# Designing an antibody Fv against PhnB

Target, the PhnB protein from Actinomycetes: MAADTVSPHYRSGTPLIAVHDAPAALDFYQAAFGAQPLARLDAPDGRVMHAAILIYGSPVVVADEMPEVGLHSPHHYGGTAFSIILACEDADAAHARAVAAGALSLAPVQEDFSGSRHGLVQCPFGHRWLTTSRTEALSFDQINDRFQAWLAAGEPIELSQDGG

Starting Fv (heavy chain H: and light chain L:, each numbered sequentially; target residues carry no prefix): VH: EVQLQQSGTVLARPGASVKMSCKASGYNIKKHAIHWVKQRPGQGLEWIGTILFTGDFTSYNQKFKGKAKLTAVTSASTAYMEVSSLTNEDSAVYYCTRESDDGAYGFAYWGQGTSVTVSS VL: DVLMTQTPLSLPVSLGDQASISCRSSQSLVRAGGITLLEWYLQKPGQSPKLLIYKVSNRLSGVPDRFSGSGSGTDFTLKISRVEAEDLGVYYCFQFSKGYTFGGGTKLEIK

Predicted structure:
Amino acid sequence: MAADTVSPHYRSGTPLIAVHDAPAALDFYQAAFGAQPLARLDAPDGRVMHAAILIYGSPVVVADEMPEVGLHSPHHYGGTAFSIILACEDADAAHARAVAAGALSLAPVQEDFSGSRHGLVQCPFGHRWLTTSRTEALSFDQINDRFQAWLAAGEPIELSQDGG
Amino acid sequence: EVQLQQSGTVLARPGASVKMSCKASGYNIKKHAIHWVKQRPGQGLEWIGTILFTGDFTSYNQKFKGKAKLTAVTSASTAYMEVSSLTNEDSAVYYCTRESDDGAYGFAYWGQGTSVTVSS
Amino acid sequence: DVLMTQTPLSLPVSLGDQASISCRSSQSLVRAGGITLLEWYLQKPGQSPKLLIYKVSNRLSGVPDRFSGSGSGTDFTLKISRVEAEDLGVYYCFQFSKGYTFGGGTKLEIK
């Protein structure tokens, strides 16, 4: 019996995301993000109740929908209220790999005032993943100064290009 | 300007292999995958597979696993497809193609195609 | 696997006519998150295919507004309001909501 109060599969703020087809989603996250499996619990009815994976060194838990306890997926809601930020060494490469694996680019990778490159994809299961990598070693004060200057210049915050 | 330049026409015998090339230019090749598409004479289009120049991703249509092999040489900005154990069914034009610049849509840029004829 | 069925296979027209091309998928193309990745391509004789319409109804920059796409779920339509000579060729629908599948093509040709 382990005496530890924190599961080795988690961090303090570990996301649990529901999807409409967890086996397919796990295959996708392996292909797209190089996700490494940690642990998996399947129900007798064939649903994946809990699949812990590592994405860029951070744990994410993936589960099938469990409507009986109110756990629904982006398929059910038609979207999500959140995005997951994937800090990585090369945001451009991570974005390209996710798209090649079947994600949809919602915003191409661009650099902004923060001294970072950011891109946004939506996976086939409806979750939003923002890849980011630093290009400048800025303090928060330096970033805030740039942000305030950027706001004073009237430029909008833009995470997508819509070619119309 | 994004350009995908493909290798020339190939005449081959049944049972042989052919390796064709797709040279990419006018963009950062590490940002976008290359897809391969087959078109038999007078017939439609069929996706074969996808490759990244970084070498960390390759995917195949199940129909073409074992038939087609995708490789890439980043320093030459060139993707390759080898089609093996050729039969008459492999006679086709083969295209390489790339997604749009923003990744929002499928196959925005196309090579000119490589015609392969397999004759006994 | 998602199957894509186009009709008609051949569509003879006179210049200036309206043309309508149908594409039907064997499964819904709506992805989780609500997006439908359905596209239309034109291939002219001796040329590579060219993208016209993405996400069902969005024209690629430079595509004339006489082209319009519509539909949802499993049924999709490309319309050309006034056919011009440059519009002749073979039209393909294409989906990448679930894998990658082209329709069989529709040849737009002069009567």
């Amino acid at each position: 019996m382990a005496a530890d109060t924190v599961s080795p599969h988690y961090r303090s703020g570990t996301p649990l995301i529901a999807v409409h087809d967890a086996p397919a989603a796990l295959d996708f996250y392996q292909a797209a993000f190089g996700a490494q499996p940690l642990a998996r619990l399947d129900a007798p009815d064939g649903r994946v109740m809990h699949a812990a994976i590592l994405i860029y060194g951070s744990p994410v838990v993936v589960a099938d929908e469990m409507p009986e306890v109110g756990l629904h997926s982006p398929h059910h809601y038609g979207g999500t209220a959140f995005s997951i930020i994937l800090a990585c060494e090369d945001a451009d490469a991570a974005h390209a790999r996710a798209v090649a694996a079947g994600a949809l680019s919602l915003a191409p990778v661009q650099e902004d005032f923060s001294g970072s490159r950011h891109g946004l994809v939506q996976c086939p299961f409806g979750h939003r993943w923002l890849t980011t990598s630093r290009t400048e070693a800025l303090s928060f004060d330096q970033i805030n100064d740039r942000f305030q200057a950027w706001l004073a210049a009237g430029e909008p915050i833009e995470l997508s290009q819509d070619g119309g | 300007e994004v350009q995908l330049q493909q290798s020339g026409t190939v005449l081959a015998r049944p049972g042989a292999s052919v390796k064709m090339s797709c040279k990419a230019s006018g963009y950062n090749i590490k940002k976008h995958a290359i897809h391969w598409v087959k078109q038999r004479p007078g017939q439609g289009l069929e996706w074969i597979g996808t490759i990244l120049f970084t070498g960390d991703f390759t995917s195949y249509n199940q129909k073409f696993k074992g038939k087609a092999k995708l490789t890439a040489v980043t320093s030459a900005s060139t993707a390759y497809m080898e089609v093996s154990s050729l039969t008459n069914e492999d006679s086709a034009v083969y295209y390489c193609t790339r997604e749009s610049d923003d990744g929002a849509y499928g196959f925005a840029y196309w090579g000119q195609g490589t015609s392969v004829t397999v004759s006994s | 696997d998602v199957l894509m069925t186009q009709t008609p296979l051949s569509l003879p027209v006179s210049l200036g006519d309206q043309a309508s091309i149908s594409c039907r998928s064997s499964q819904s193309l709506v992805r989780a998150g609500g997006i439908t990745l359905l596209e239309w391509y034109l291939q002219k004789p001796g040329q590579s295919p060219k993208l016209l319409i993405y996400k069902v109804s969005n024209r690629l920059s430079g595509v004339p507004d006489r082209f319009s796409g519509s539909g949802s779920g499993t049924d999709f339509t490309l319309k050309i309001s006034r056919v011009e000579a440059e519009d002749l060729g073979v039209y393909y629908c294409f989906q990448f909501s679930k894998g990658y599948t082209f329709g069989g093509g529709t040849k737009l040709e002069i009567k």

All structures and outcomes here are computed, so each verdict reflects a predicted interface rather than a laboratory measurement.

## Step 1: L:F96R

L:F96, in CDR-L3, has no stable contact with the target. What happens when it becomes arginine?

Result: Predicted binding is essentially unchanged, and the starting design remains the running best. Arginine finds no partner either, which probably explains why such different side chains do equally well.

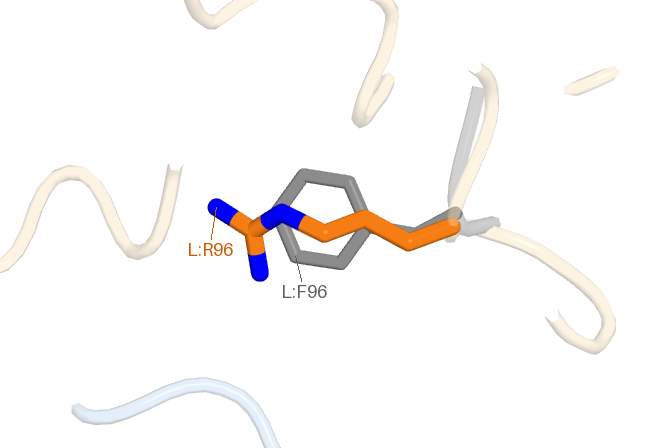
L:F96R, with no target residue near enough to draw; close-ups show old side chains in gray, new ones in orange and target residues in blue. Here and below, any dashes link polar atoms that lie close in one sampled model; the text follows the consensus of the predictions, so the two can differ.

## Step 2: L:L37F

L:L37, in CDR-L1, rests against L104 on a target strand. How does phenylalanine fare here?

Result: The variant ranks far worse and is dropped. It has no reliable pose from which to read contacts. Both residues are hydrophobic, so the likely problem is shape: a rigid ring may not fit where leucine does.

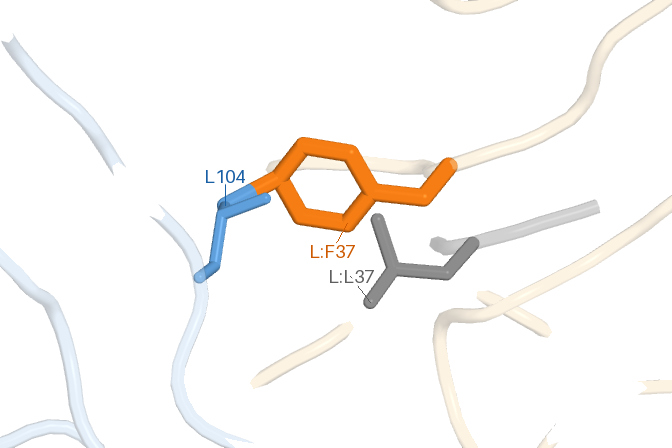
L:L37F beside target L104.

## Step 3: L:R59G

L:R59, in CDR-L2, makes no lasting target contact. What does removing its side chain do?

Result: The replacement is predicted to be harmless, but without a gain it is not kept. Glycine also stays clear of the target. Elsewhere, a backbone hydrogen bond between H:D102 and S105 disappears, suggesting that this bond contributes little.

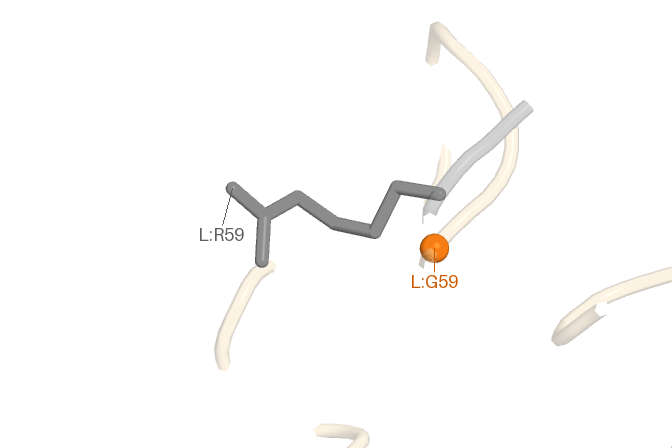
L:R59G, with no target residue close enough to show.

## Step 4: L:G33S

L:G33, in CDR-L1, grazes P74, G78, G79, Q122 and G126. What follows from giving it a small polar side chain?

Result: The design ranks about the same, so the running best stands. Serine hydrogen-bonds to Q122, while H:K31 stops packing against D92. The new bond may only repay the cost of taking a hydroxyl out of water.

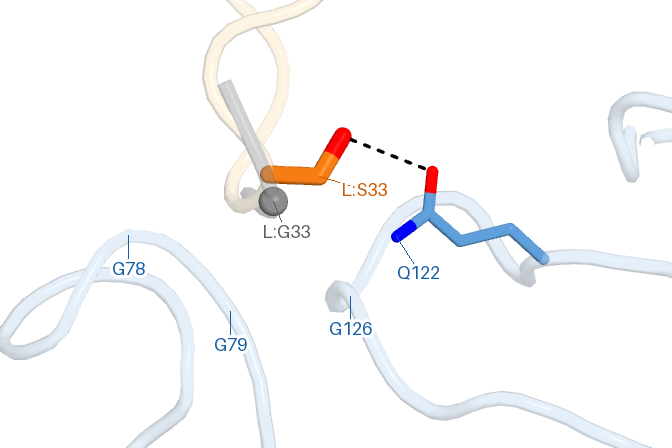
L:G33S with target G78, G79, Q122 and G126.

## Step 5: L:Y54F

The framework residue L:Y54 brushes D162 and G164 at the target's C-terminus. Does its hydroxyl matter?

Result: Predicted binding is about unchanged, and the replacement is set aside. Phenylalanine holds no regular contact, so the glancing approach to this tail appears dispensable.

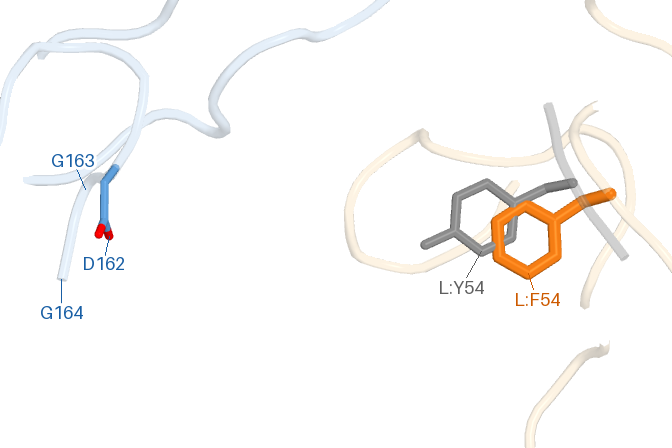
L:Y54F near target D162, G163 and G164.

## Step 6: L:V30L/G33D

In CDR-L1, L:V30 has no persistent target contact, while L:G33 lightly touches the patch around G79 and Q122. How do leucine and aspartate perform together?

Result: The modelled interface deteriorates sharply, leaving no dependable pose, and the pair is discarded. Aspartate may bring an unpartnered charge into a tight space that tolerates neutral serine. Leucine could also disturb the loop, and the two effects cannot be separated.

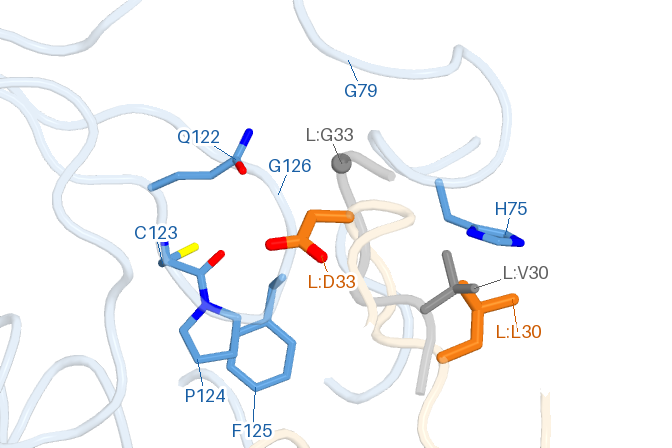
L:V30L/G33D with target H75, G79, Q122, C123, P124, F125 and G126.

## Step 7: H:F57H/D102T

H:F57, in CDR-H2, lies against the target's helical alanines A31, A100 and A101. H:D102, in CDR-H3, has a backbone hydrogen bond with S105. What do histidine and threonine do in their places?

Result: Predicted binding is greatly reduced, with no trustworthy pose, so neither is retained. Histidine is smaller and more polar than phenylalanine and may cover the alanines poorly. The S105 bond seems expendable in step 3, but threonine could reshape CDR-H3, so neither replacement can be singled out.

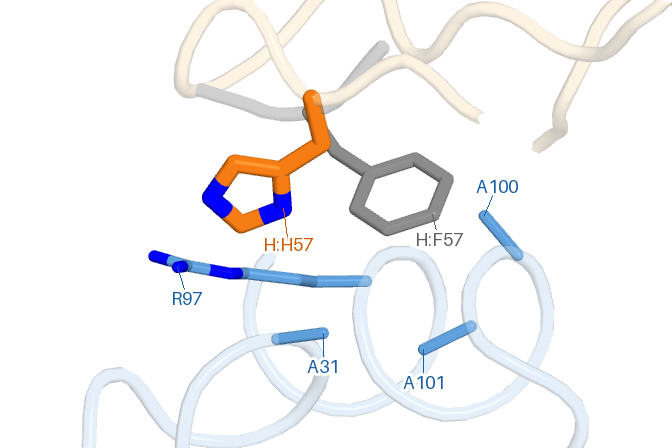
H:F57H laid onto the earlier design's pose, with target A31, R97, A100 and A101.

## Step 8: H:T50P

H:T50, in CDR-H2, only just reaches target A100. What is the effect of proline?

Result: This variant ranks worse and is not adopted. Proline packs against A100, but the salt bridge from H:K31 to D92 is lost. Proline restricts the backbone and lacks an amide hydrogen, so local strain may outweigh the added packing.

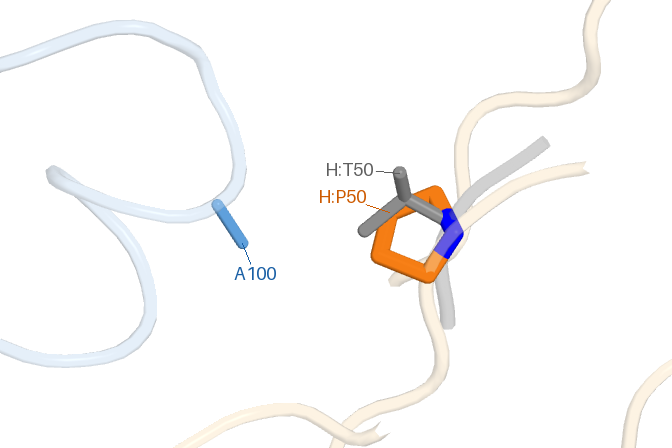
H:T50P beside target A100.

## Step 9: L:Y100R

L:Y100, in CDR-L3, makes marginal contact with target A100. How does arginine compare?

Result: Predicted binding is improved, and this design becomes the running best. Arginine hydrogen-bonds to the backbone of A100, near the end of a helix. Carbonyl oxygens there often lack partners, which plausibly suits a long, positively charged donor.

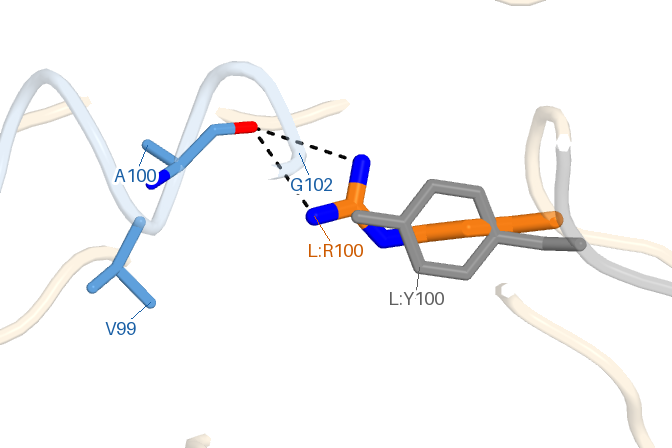
L:Y100R with target V99, A100 and G102.

## Step 10: L:R31Y

L:R31, in CDR-L1, hydrogen-bonds to the backbone of G102 and leans on P124. What changes with tyrosine?

Result: The replacement is predicted to be harmful, so arginine stays. Tyrosine bonds to the backbones of G102 and Q122 and packs against L104, Q122, C123 and P124. These richer contacts do not explain the decline; arginine's charge or flexibility may simply suit the site better.

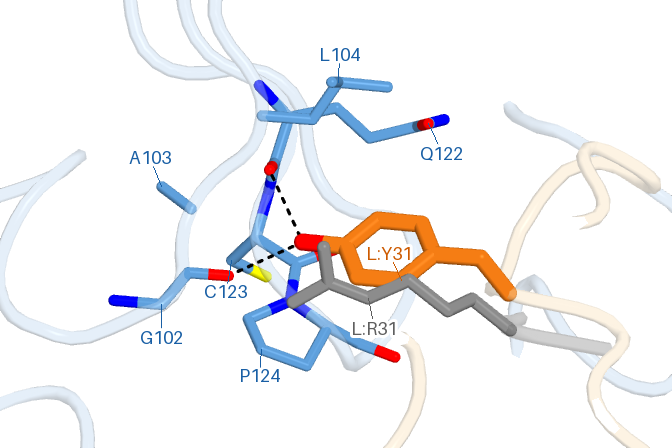
L:R31Y with target G102, A103, L104, Q122, C123 and P124.

## Step 11: L:A32G

L:A32, in CDR-L1, sits against H75 and F125 in two target loops. What comes of deleting its methyl group?

Result: The modelled interface improves, and L:A32G joins L:Y100R in the running best. Glycine forms backbone-to-backbone hydrogen bonds with H75 and P124. Its small size and conformational freedom probably let the loop settle closer.

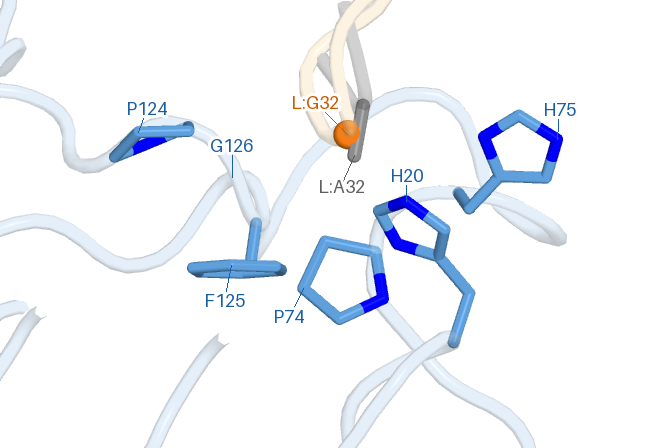
L:A32G with target H20, P74, H75, P124, F125 and G126.

## Step 12: H:L52D

H:L52, in CDR-H2, packs against A96, R97 and A100 on a target helix. How does aspartate fare on this surface?

Result: Predicted binding is severely reduced, no credible pose emerges, and leucine is retained. Although R97 could offer a charge partner, aspartate probably sacrifices hydrophobic packing and is costly to bury against alanines.

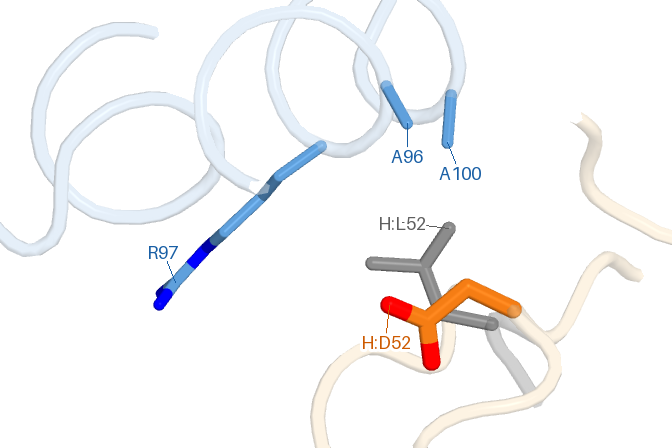
H:L52D laid onto the earlier design's pose, with target A96, R97 and A100.

## Step 13: L:G32A/G33L

L:G32 pairs its backbone with H75 and P124, while L:G33 skims G78, G79, Q122 and G126. What happens when both gain nonpolar side chains?

Result: The pair ranks worse, and both glycines stay. Alanine packs against H75 and F125 and retains hydrogen bonds to H75 and P124. Leucine contacts P74, G78, G79 and G126, while the H:K31 salt bridge to D92 is lost. Step 11 suggests that restoring alanine accounts for some of the decline; leucine's share is unknown.

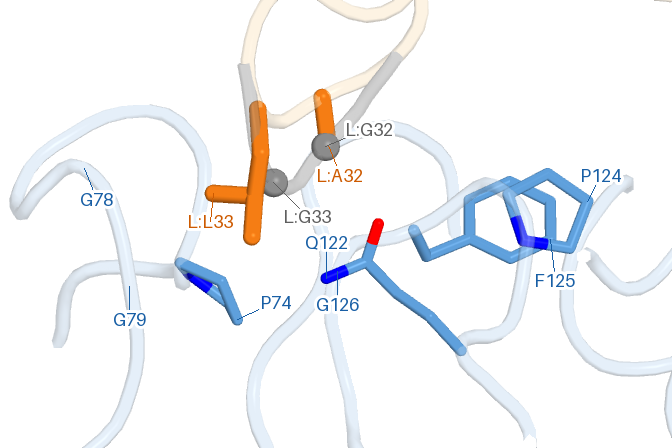
L:G32A/G33L with target P74, G78, G79, Q122, P124, F125 and G126.

## Step 14: L:F96R/K98Y

Neither L:F96 nor L:K98, both in CDR-L3, consistently touches the target. What do arginine and tyrosine bring?

Result: The combination is predicted to be helpful and enters the running best. L:Y98 packs against H20 and P124 and hydrogen-bonds to H75, while L:R31 gains a bond to the Q122 backbone. L:R96 still has no partner and is neutral alone in step 1, so tyrosine is the likely contributor. The gain comes despite losing the H:K31 salt bridge to D92 and the H:D102 bond to S105.

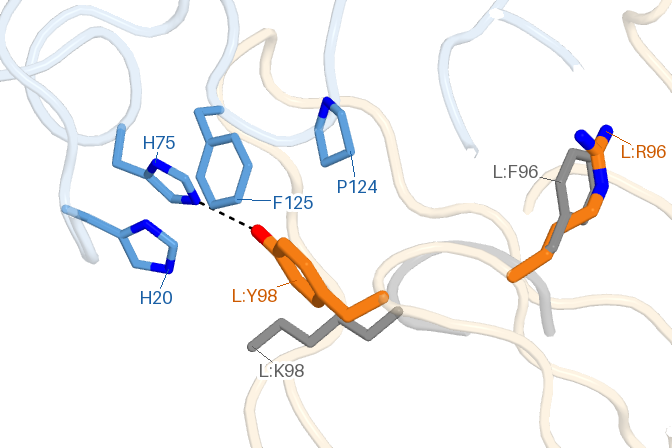
L:F96R/K98Y with target H20, H75, P124 and F125.

## What this target wants from a binder

The best design carries L:A32G/F96R/K98Y/Y100R and ranks far better than the start, with a confidently predicted interface.

Final sequence: VH: EVQLQQSGTVLARPGASVKMSCKASGYNIKKHAIHWVKQRPGQGLEWIGTILFTGDFTSYNQKFKGKAKLTAVTSASTAYMEVSSLTNEDSAVYYCTRESDDGAYGFAYWGQGTSVTVSS VL: DVLMTQTPLSLPVSLGDQASISCRSSQSLVRGGGITLLEWYLQKPGQSPKLLIYKVSNRLSGVPDRFSGSGSGTDFTLKISRVEAEDLGVYYCFQRSYGRTFGGGTKLEIK

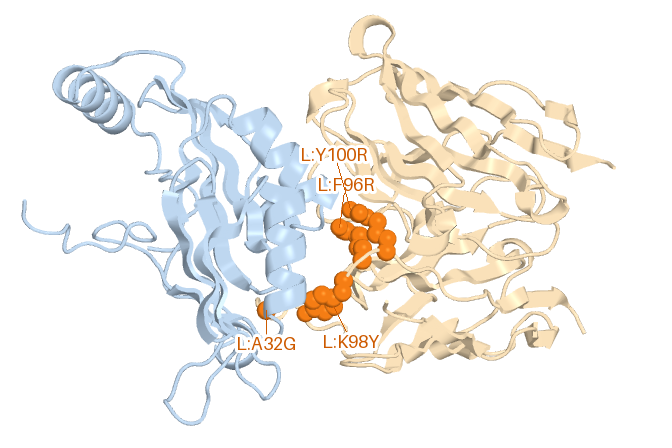
The final complex, with the target in pale blue, the binder in pale orange and side chains that differ from the start as orange spheres.

On the target's helices, the predictions favor hydrophobic cover: leucine at H:52 over A96, R97 and A100, and probably phenylalanine at H:57 over the neighboring alanines. L:I35, never varied, provides nonpolar contact with L104.

Toward the target's backbone, they favor arginine donors, with L:R100 reaching A100 and L:R31 reaching G102 and Q122. Around H75 and P124, they favor glycine at L:32 for close backbone pairing and, most likely, tyrosine at L:98 for both ring packing and a hydrogen bond. L:33 accepts glycine or serine, while L:54, L:59 and L:96 are indifferent to the replacements tried.

The predictions argue against aspartate at H:52, proline at H:50 and aromatic rings at L:31 or L:37. Histidine at H:57 and aspartate or leucine at L:33 are suspect, though tested only in pairs. Extra contacts alone are a poor guide, since several variants gain them and still rank worse.